The starting design is a nanobody that sits against strands and loops of its target, a Crp/Fnr family transcriptional regulator from Pseudomonadota. All structures and binding outcomes here are computed, not measured.

Target: MPPSLQFFMTIGDQLRQCRWFCRCDPAVQQAIAADGRLATLARGQWVYGEGDMATGIVIVLDGMLRLEAAAGEKIVLVGIARAGDAFGQSRQIGGGPRIVTAIASRPSRVLTISDTMLDRIGHRLPALWKATSELVYGQLDASVHGLAQMLSLRPRGRIAARLLTFARDAEVPLSQSDLAELCGLSRKVVSAHLAALEQAGAIRRGYRTIRLRDMAQLSRLVGA

Starting nanobody: QVQLQESGGGLVQAGGSLRLSCTYSGQTSGISNLGWFRQAPGKERETVATIYVSRGITQYADAVKGRFTISRDNAKDTVYLEMNSLKPEDTAVYYCASKSSDPDGYPEQNWGQGTQVTVSS

In silico complex, binder last:
């Protein structure tokens, strides 16, 4: 059966939310949309695991994923990906196995572009390789910036930095435990700083979410 | 494809114990994650326990920490869930799942058919 008209229209609209996809040449966009493989993920389902030798790029069409890495004997949250985000890497541009585990934190839809698909598209449309290199560089840049923040900022500043980084429409879809992992702080320390920020009117805490009320206050903490 | 078969479910009194088993077969090379999930009536399926295979790290949902233990026997291609101090809230269908490396990178997660655990008060 051919995909429904609603199915094609929905994917196209969702792909237009992805800035990386939209910056690709139109022929590359068309090839990704045609050759990419849709996956529907239940909450808790793995997108891929650390160490997987099969790689490729993932575009989140709907929902939210947790990105987790091992540190010593623990698994810690190192990022999230939401509708409109593209992430991952490919051995076609010199990468290695998967470096994080990606898990759906709620029902999600993704478009996967495997190494084989990237190879096929890239041989026909070499601009794909530039686009994939730019995606990987963007992830590296964000990671280095985040590391510098965690190494240089005091605890309240780290919390503010993560809140600003993950906010979309003033909403941060992270629990206090998630934020503790992302900041390298204890749950108790994060709770105390969030209480102070809430008392100061900078945020409002909700169930597994934080709403930003005063971006300027938070920005000053990151600048200090 | 990986095929998964759960066993060991049943009816148990609160405070009791059960051990669930899950045998996996088929294309089992490259399994990166193994885990147990559960779904109570009218609720969403939730993660219970996970083995991150490449690192040998286990992780548990808060509700089961200290009571449940996930383990793996590679020689028997079996993952276990040892459930102690069971509560009526643990009543659910328990599912075994695996994530293996699909050659095309597709997020293929394999599920067992589930085994019922009922904890009476």
């Amino acid at each position: 059966m051919p995909p429904s008209l609603q199915f094609f229209m929905t994917i196209g609209d969702q792909l237009r939310q992805c800035r990386w996809f939209c910056r690709c040449d139109p022929a590359v966009q068309q090839a990704i949309a045609a050759d990419g493989r849709l996956a529907t993920l239940a909450r808790g389902q793995w997108v891929y695991g650390e160490g997987d030798m099969a790689t490729g790029i993932v575009i989140v069409l709907d929902g939210m994923l947790r990105l987790e890495a091992a540190a010593g004997e623990k698994i810690v949250l190192v990022g999230i990906a939401r509708a409109g985000d593209a992430f991952g890497q490919s051995r076609q541009i010199g990468g290695g196995p998967r470096i994080v585990t990606a898990i759906a934190s709620r029902p999600s839809r993704v478009l996967t572009i495997s190494d084989t698909m990237l190879d096929r598209i890239g041989h026909r449309l070499p601009a794909l390789w530039k686009a994939t290199s730019e995606l990987v560089y963007g992830q590296l840049d964000a990671s280095v910036h985040g590391l510098a923040q965690m190494l240089s900022l005091r605890p309240r500043g780290r919390i503010a930095a993560r809140l600003l980084t993950f906010a979309r429409d003033a909403e941060v879809p992270l629990s206090q435990s998630d934020l503790a992992e992302l900041c390298g702080l204890s749950r108790k320390v994060v709770s105390a700083h969030l209480a102070a920020l809430e008392q100061a009117g900078a945020i409002r805490r909700g169930y597994r979410t934080i709403r930003l009320r005063d971006m300027a206050q938070l920005s000053r903490l990151v600048g200090a | 494809q990986v095929q998964l078969q759960e066993s060991g479910g049943g009816l148990v009194q609160a405070g009791g114990s059960l051990r669930l088993s899950c045998t996996y077969s088929g294309q089992t090379s490259g399994i990166s994650n193994l885990g147990w999930f559960r779904q109570a009536p009218g609720k969403e399926r939730e993660t219970v326990a996970t083995i991150y295979v490449s690192r040998g790290i286990t992780q548990y949902a808060d509700a089961v920490k200290g009571r449940f233990t996930i383990s793996r026997d590679n020689a028997k291609d079996t993952v276990y869930l040892e459930m102690n101090s069971l509560k009526p809230e643990d009543t659910a269908v328990y599912y075994c799942a695996s994530k293996s490396s699909d050659p095309d990178g597709y997020p293929e997660q394999n599920w067992g058919q589930g085994t019922q655990v009922t904890v009476s008060s």

Residues are numbered sequentially along each chain, with no antibody numbering scheme. The binder's N33, F37, T50, A97, K99 and Q109 gather around target W46. CDR2 lies against target E50 and I75, while CDR3 reaches target R37 and T112. Each trial makes its replacements in the best binder so far, called the reference.

Q: S32 in CDR1 rests on target G49 and hydrogen-bonds to target D52, while G35 grazes target W46. What is the call on S32E with G35P: keep, cut or indifferent?

A: Cut; predicted binding worsens sharply, and no reliable pose emerges. Glutamate may repel target D52, and proline may distort the binder's strand.

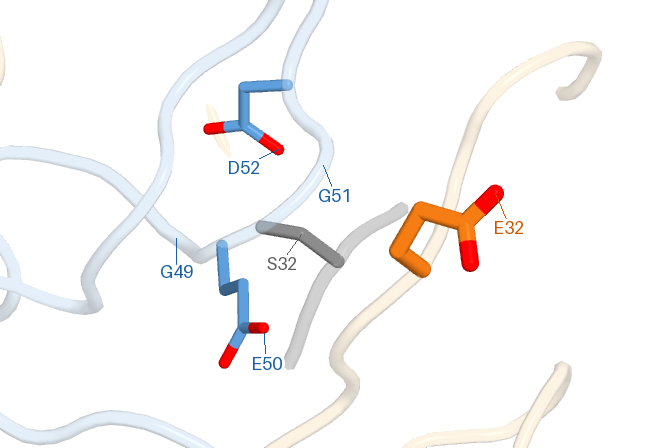
S32E beside target G49 to D52, with the old side chain gray, the new one orange and target residues blue. Here and below, any dashes link polar atoms that lie close in one sampled model; some don't hold up in repeat predictions, and the text doesn't count them.

Q: I57 in CDR2 lies against target E73 and I75, and S98 in CDR3 skims target W46. Is I57Y with S98A a predicted gain, loss or neutral change?

A: A loss. The tyrosine leaves target E73 for A70 and G72, while the binder's S32 and K99 lose their bonds to target D52. The larger ring may shift the fit, though S98A could contribute.

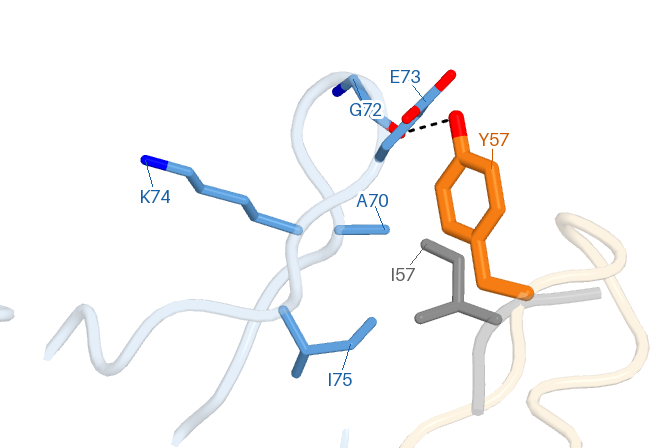
I57Y with target A70 and G72 to I75.

Q: S54 in CDR2 hydrogen-bonds to the backbone of target E50. Q109 in CDR3 does likewise with target W46 and packs against it and Q45. Does S54H with Q109L raise predicted affinity?

A: No, it reduces it. Leucine preserves the packing and histidine touches target G51, but both hydrogen bonds disappear. The small serine's hold on the backbone may be hard to replace.

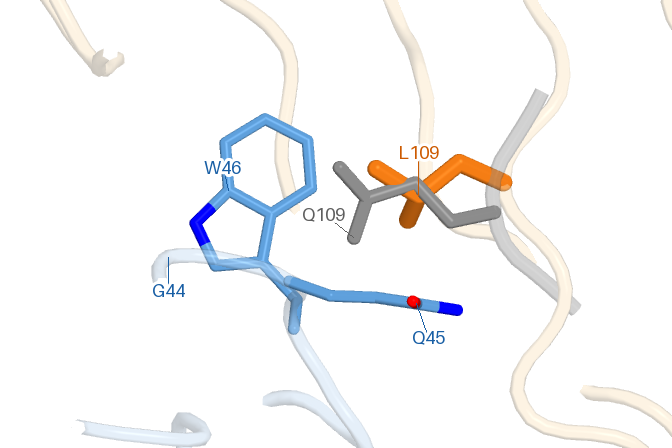
Q109L with target G44, Q45 and W46.

Q: I57 contacts target E73 and I75. K99 in CDR3 leans on target W46 and forms a salt bridge with target D52. Keep or cut I57L with K99Q?

A: Keep; predicted binding improves, and this becomes the reference. L57 retains the same partners. Q99 gives up the salt bridge but adds packing on target Y48 and a hydrogen bond to the target V47 backbone, while binder D102 pairs with target R37. A neutral amide may suit this backbone edge, though neither replacement is tested alone.

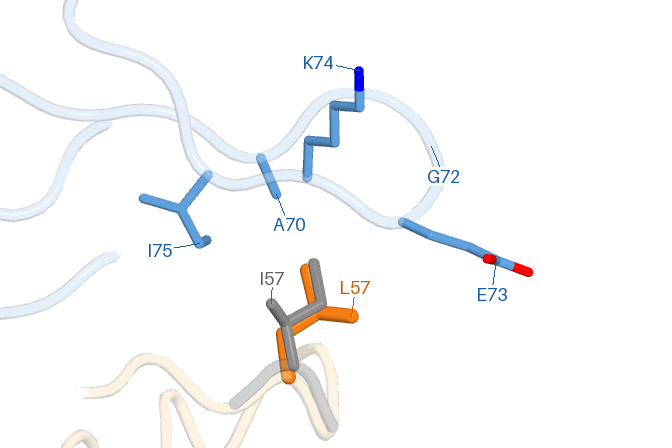
I57L with target A70 and G72 to I75.

Q: In CDR3, G105 brushes target A54, T55 and S114, and Y106 packs against target R37 and T112 to S114. Gain, loss or neutral for G105A with Y106W?

A: A predicted loss. The tryptophan moves toward target V47, Y48, G56 and V58, and binder D102 and D104 lose their salt bridges to target R37. Added bulk at either position probably rearranges the loop.

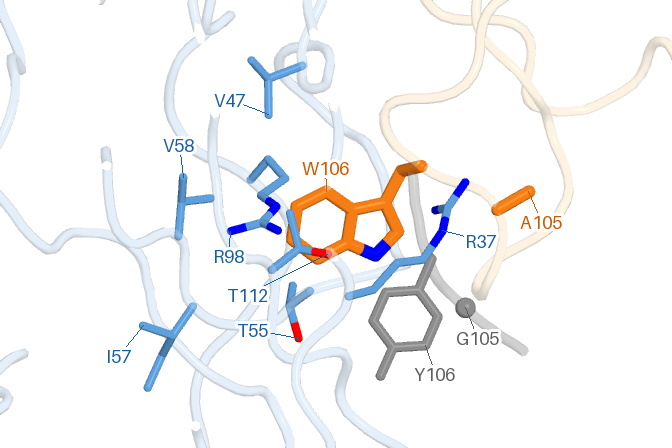
G105A and Y106W near target R37, V47, V58 and T112.

Q: Y52 in CDR2 hydrogen-bonds to target E68 and touches target I75 and T101. Q99 engages target W46 to Y48. Is Y52S with Q99Y expected to increase affinity?

A: No, predicted affinity falls steeply. Y99 adds a hydrogen bond to target D52, but S52 finds no lasting partner, and binder S54 releases target E50. Serine is probably too short to support CDR2 here.

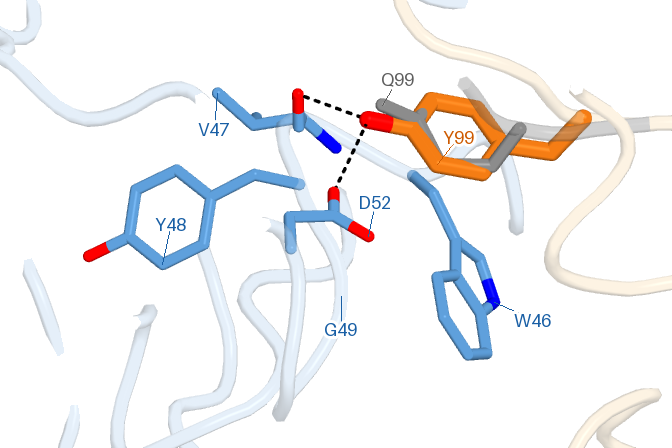
Q99Y with target W46 to G49 and D52.

Q: Y52 contacts target E68, I75 and T101, and Q109 hydrogen-bonds to target Q45 and W46. What is the call on Y52L with Q109M?

A: Keep; modelled binding improves, and both enter the reference. L52 packs against target E50 and I75, and M109 against target Q45 and W46. Both shed their hydrogen bonds, suggesting that a good nonpolar fit can outweigh them, although the credit cannot be divided.

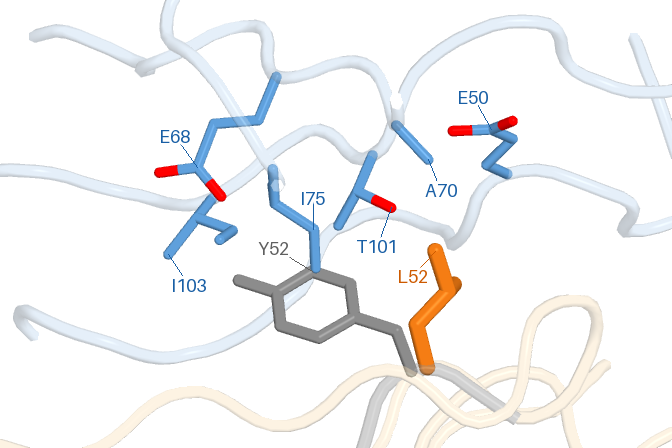
Y52L among target E50, E68, I75 and T101.

Q: L57 sits on target E73 and I75, and Y106 on target R37 and T112 to S114. How should L57E with Y106D be labelled for predicted binding?

A: A large loss, with no dependable pose. Two packing side chains become acids, one next to the acidic target E73, so repulsion and lost nonpolar contact are both plausible.

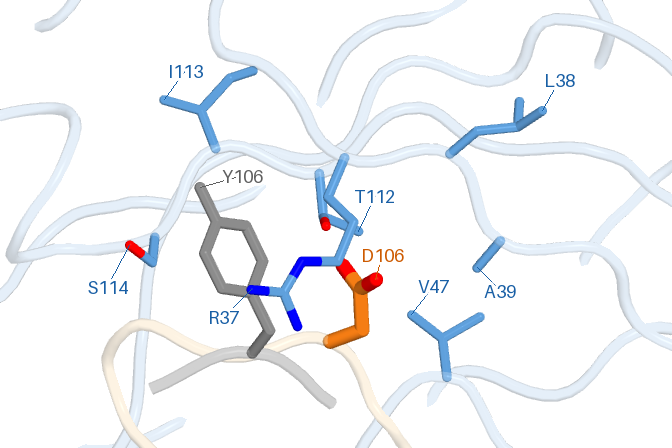
Y106D, laid onto the earlier design's pose, near target R37 and T112 to S114.

Q: L52 packs against target E50 and I75, and S54 bonds to the target E50 backbone. Does L52F with S54F improve computed affinity?

A: No, it lowers it. F52 trades target E50 for T101. F54 lies against target E50 and G51 but has no hydroxyl to bond with. As with histidine, a ring seems a poor substitute for this serine.

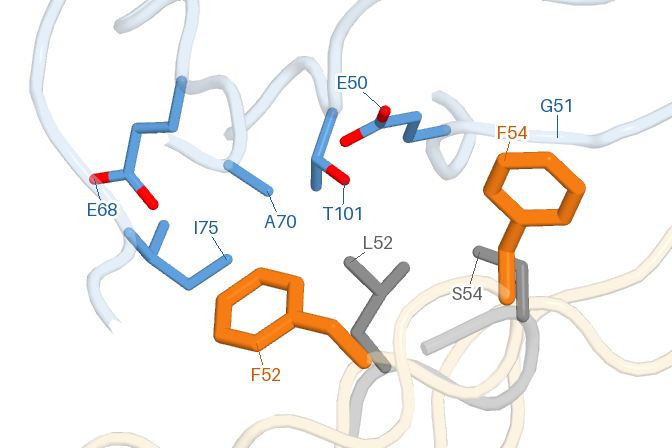
L52F and S54F near target E50, G51, I75 and T101.

Q: L57 touches target E73 and I75, while Y106 spans target R37 and T112 to S114. Keep or cut L57I with Y106E?

A: Cut; predicted binding is much worse. E106 hydrogen-bonds to target T112 but loses I113 and S114, and binder D104 lets go of target R37 and S114. Isoleucine retains the contacts at 57, so the missing tyrosine is the likelier cause.

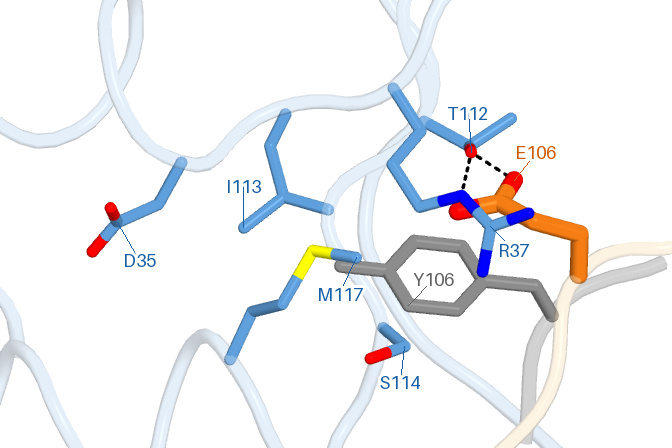
Y106E near target R37 and T112 to S114.

Q: L34 in CDR1 grazes target W46. R55 in CDR2 forms a salt bridge with target E50 and rests on target A70. Gain, loss or neutral for L34M with R55I?

A: A large predicted loss. M34 stays marginal to the interface, while I55 scarcely reaches target A70 and cannot pair with E50. Losing the long, positive side chain probably matters most.

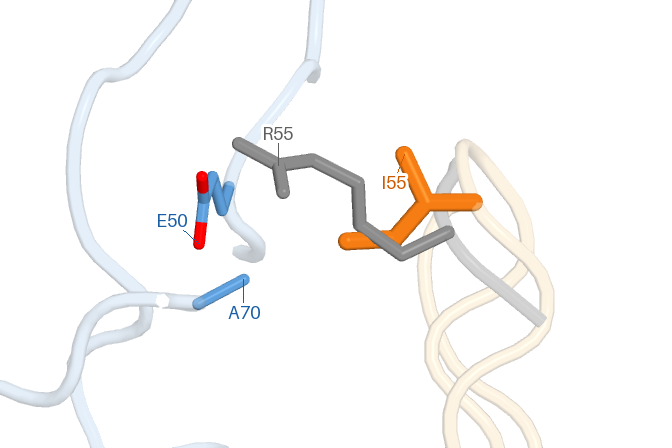
R55I with target E50 and A70.

Q: N33 in CDR1 packs against and hydrogen-bonds to target W46, which L34 only skims. Does N33L with L34I increase predicted affinity?

A: Yes, and the pair joins the reference. L33 contacts target W46, G49 and T101, while I34 remains peripheral. Leucine plausibly fills the space beside the tryptophan better, though an indirect effect of I34 is possible.

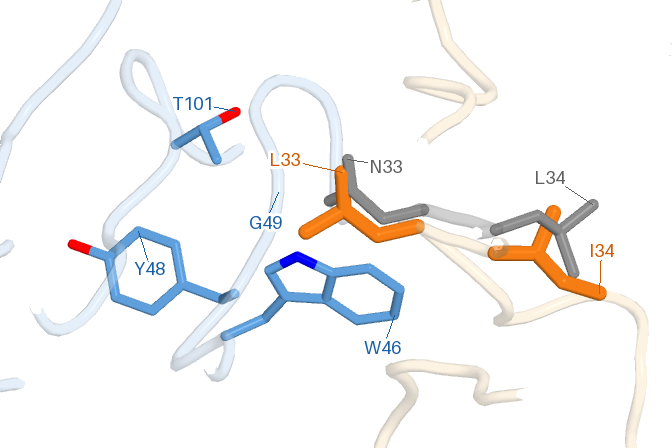
N33L and L34I with target W46, Y48, G49 and T101.

Q: In CDR3, S101 lightly touches target D52 and A54, and G105 brushes target A54, T55 and S114. What is the call on S101L with G105D?

A: Cut; predicted binding drops heavily. Neither new side chain makes much contact, and binder F37, L52 and Q99 each lose a partner. The local contacts explain little, but the loop may need glycine's flexibility.

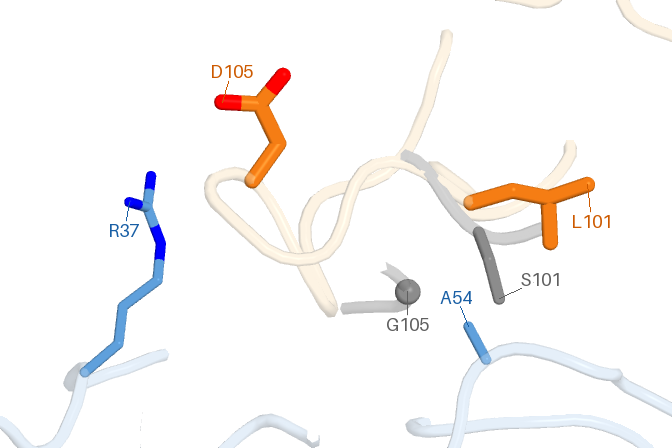
S101L and G105D near target R37 and A54, with the old binder laid onto the new pose.

Q: G35 just reaches target W46. D104 forms a salt bridge with target R37, and its backbone bonds to target S114. How does G35R with D104T rate: gain, loss or neutral?

A: A large modelled loss. R35 gains contacts with target G44, W46 and I103, but T104 loses both bonds, and binder L33 slips off target G49. Crowding near target W46 and the lost charge pair could each contribute.

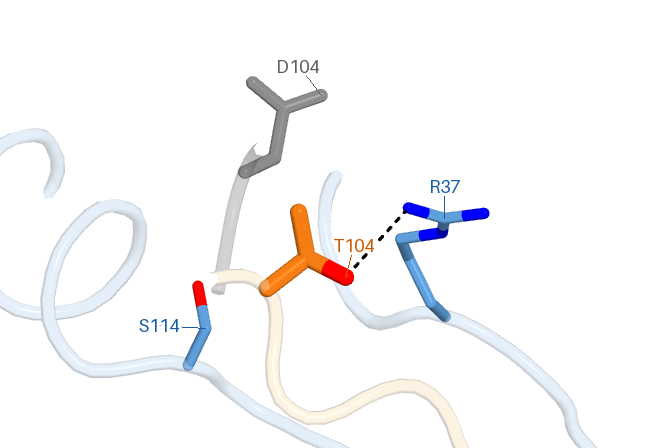
D104T with target R37 and S114.

Q: L52 packs against target G49, E50 and I75. Y106 covers target R37 and T112 to S114 and bonds to the target D35 backbone. Does L52V with Y106L raise expected affinity?

A: No, it greatly reduces it. V52 retains only target I75, and L106 only target R37. Both are nonpolar but apparently too short to span their sites.

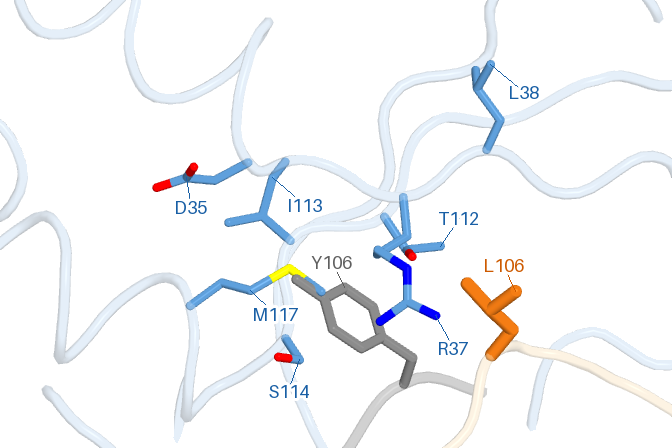
Y106L near target D35, R37 and T112 to S114.

Q: L33 contacts target W46, G49 and T101, and L52 contacts target G49, E50 and I75. Keep or cut L33I with L52Y?

A: Cut; predicted binding worsens markedly. I33 loses target T101, Y52 takes it up but leaves target G49 and E50, and binder S32 loses its bond to the target G49 backbone. Leucine's shape may fit better at either position or both.

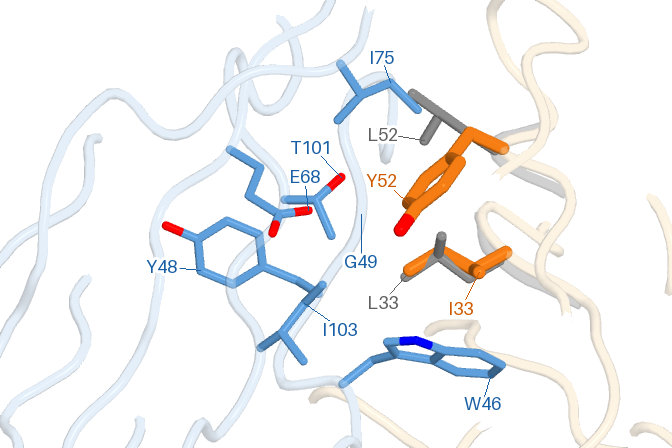
L33I and L52Y among target W46, G49, I75 and T101.

The best design overall carries N33L, L34I, Y52L, I57L, K99Q and Q109M. It is predicted to bind far better than the start, with a confidently modelled interface.

Final nanobody: QVQLQESGGGLVQAGGSLRLSCTYSGQTSGISLIGWFRQAPGKERETVATILVSRGLTQYADAVKGRFTISRDNAKDTVYLEMNSLKPEDTAVYYCASQSSDPDGYPEMNWGQGTQVTVSS

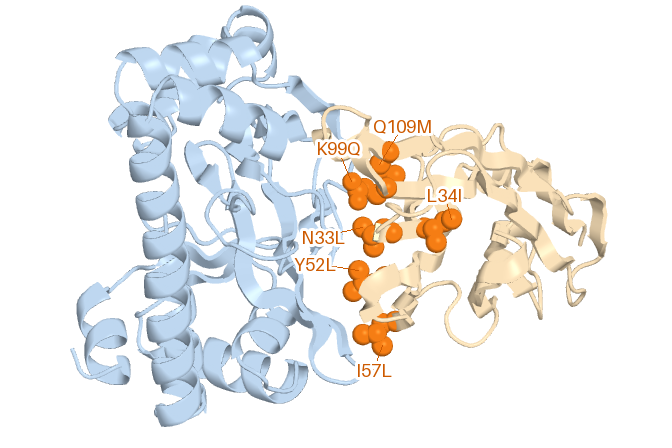
The final complex, with the target pale blue, the binder pale orange and side chains that differ from the start as orange spheres.

Because the replacements come in pairs, preferences at single positions are inferences. The predictions favor largely nonpolar packing around target W46, from binder L33, F37, T50, A97 and M109, with glutamine at 99 bonding to the target V47 backbone. They favor leucines at binder positions 52 and 57 against target I75, and a small hydrogen-bonding S54 and positive R55 at target E50. In CDR3, they favor acids at 102 and 104 facing target R37, and tyrosine at 106 reaching from target D35 to S114.

They disfavor replacing the binder's glycines at 35 and 105, adding rings at 52, 54 or 57, shortening 52, swapping out Y106, or placing acids at 32 and 57 near the target's own.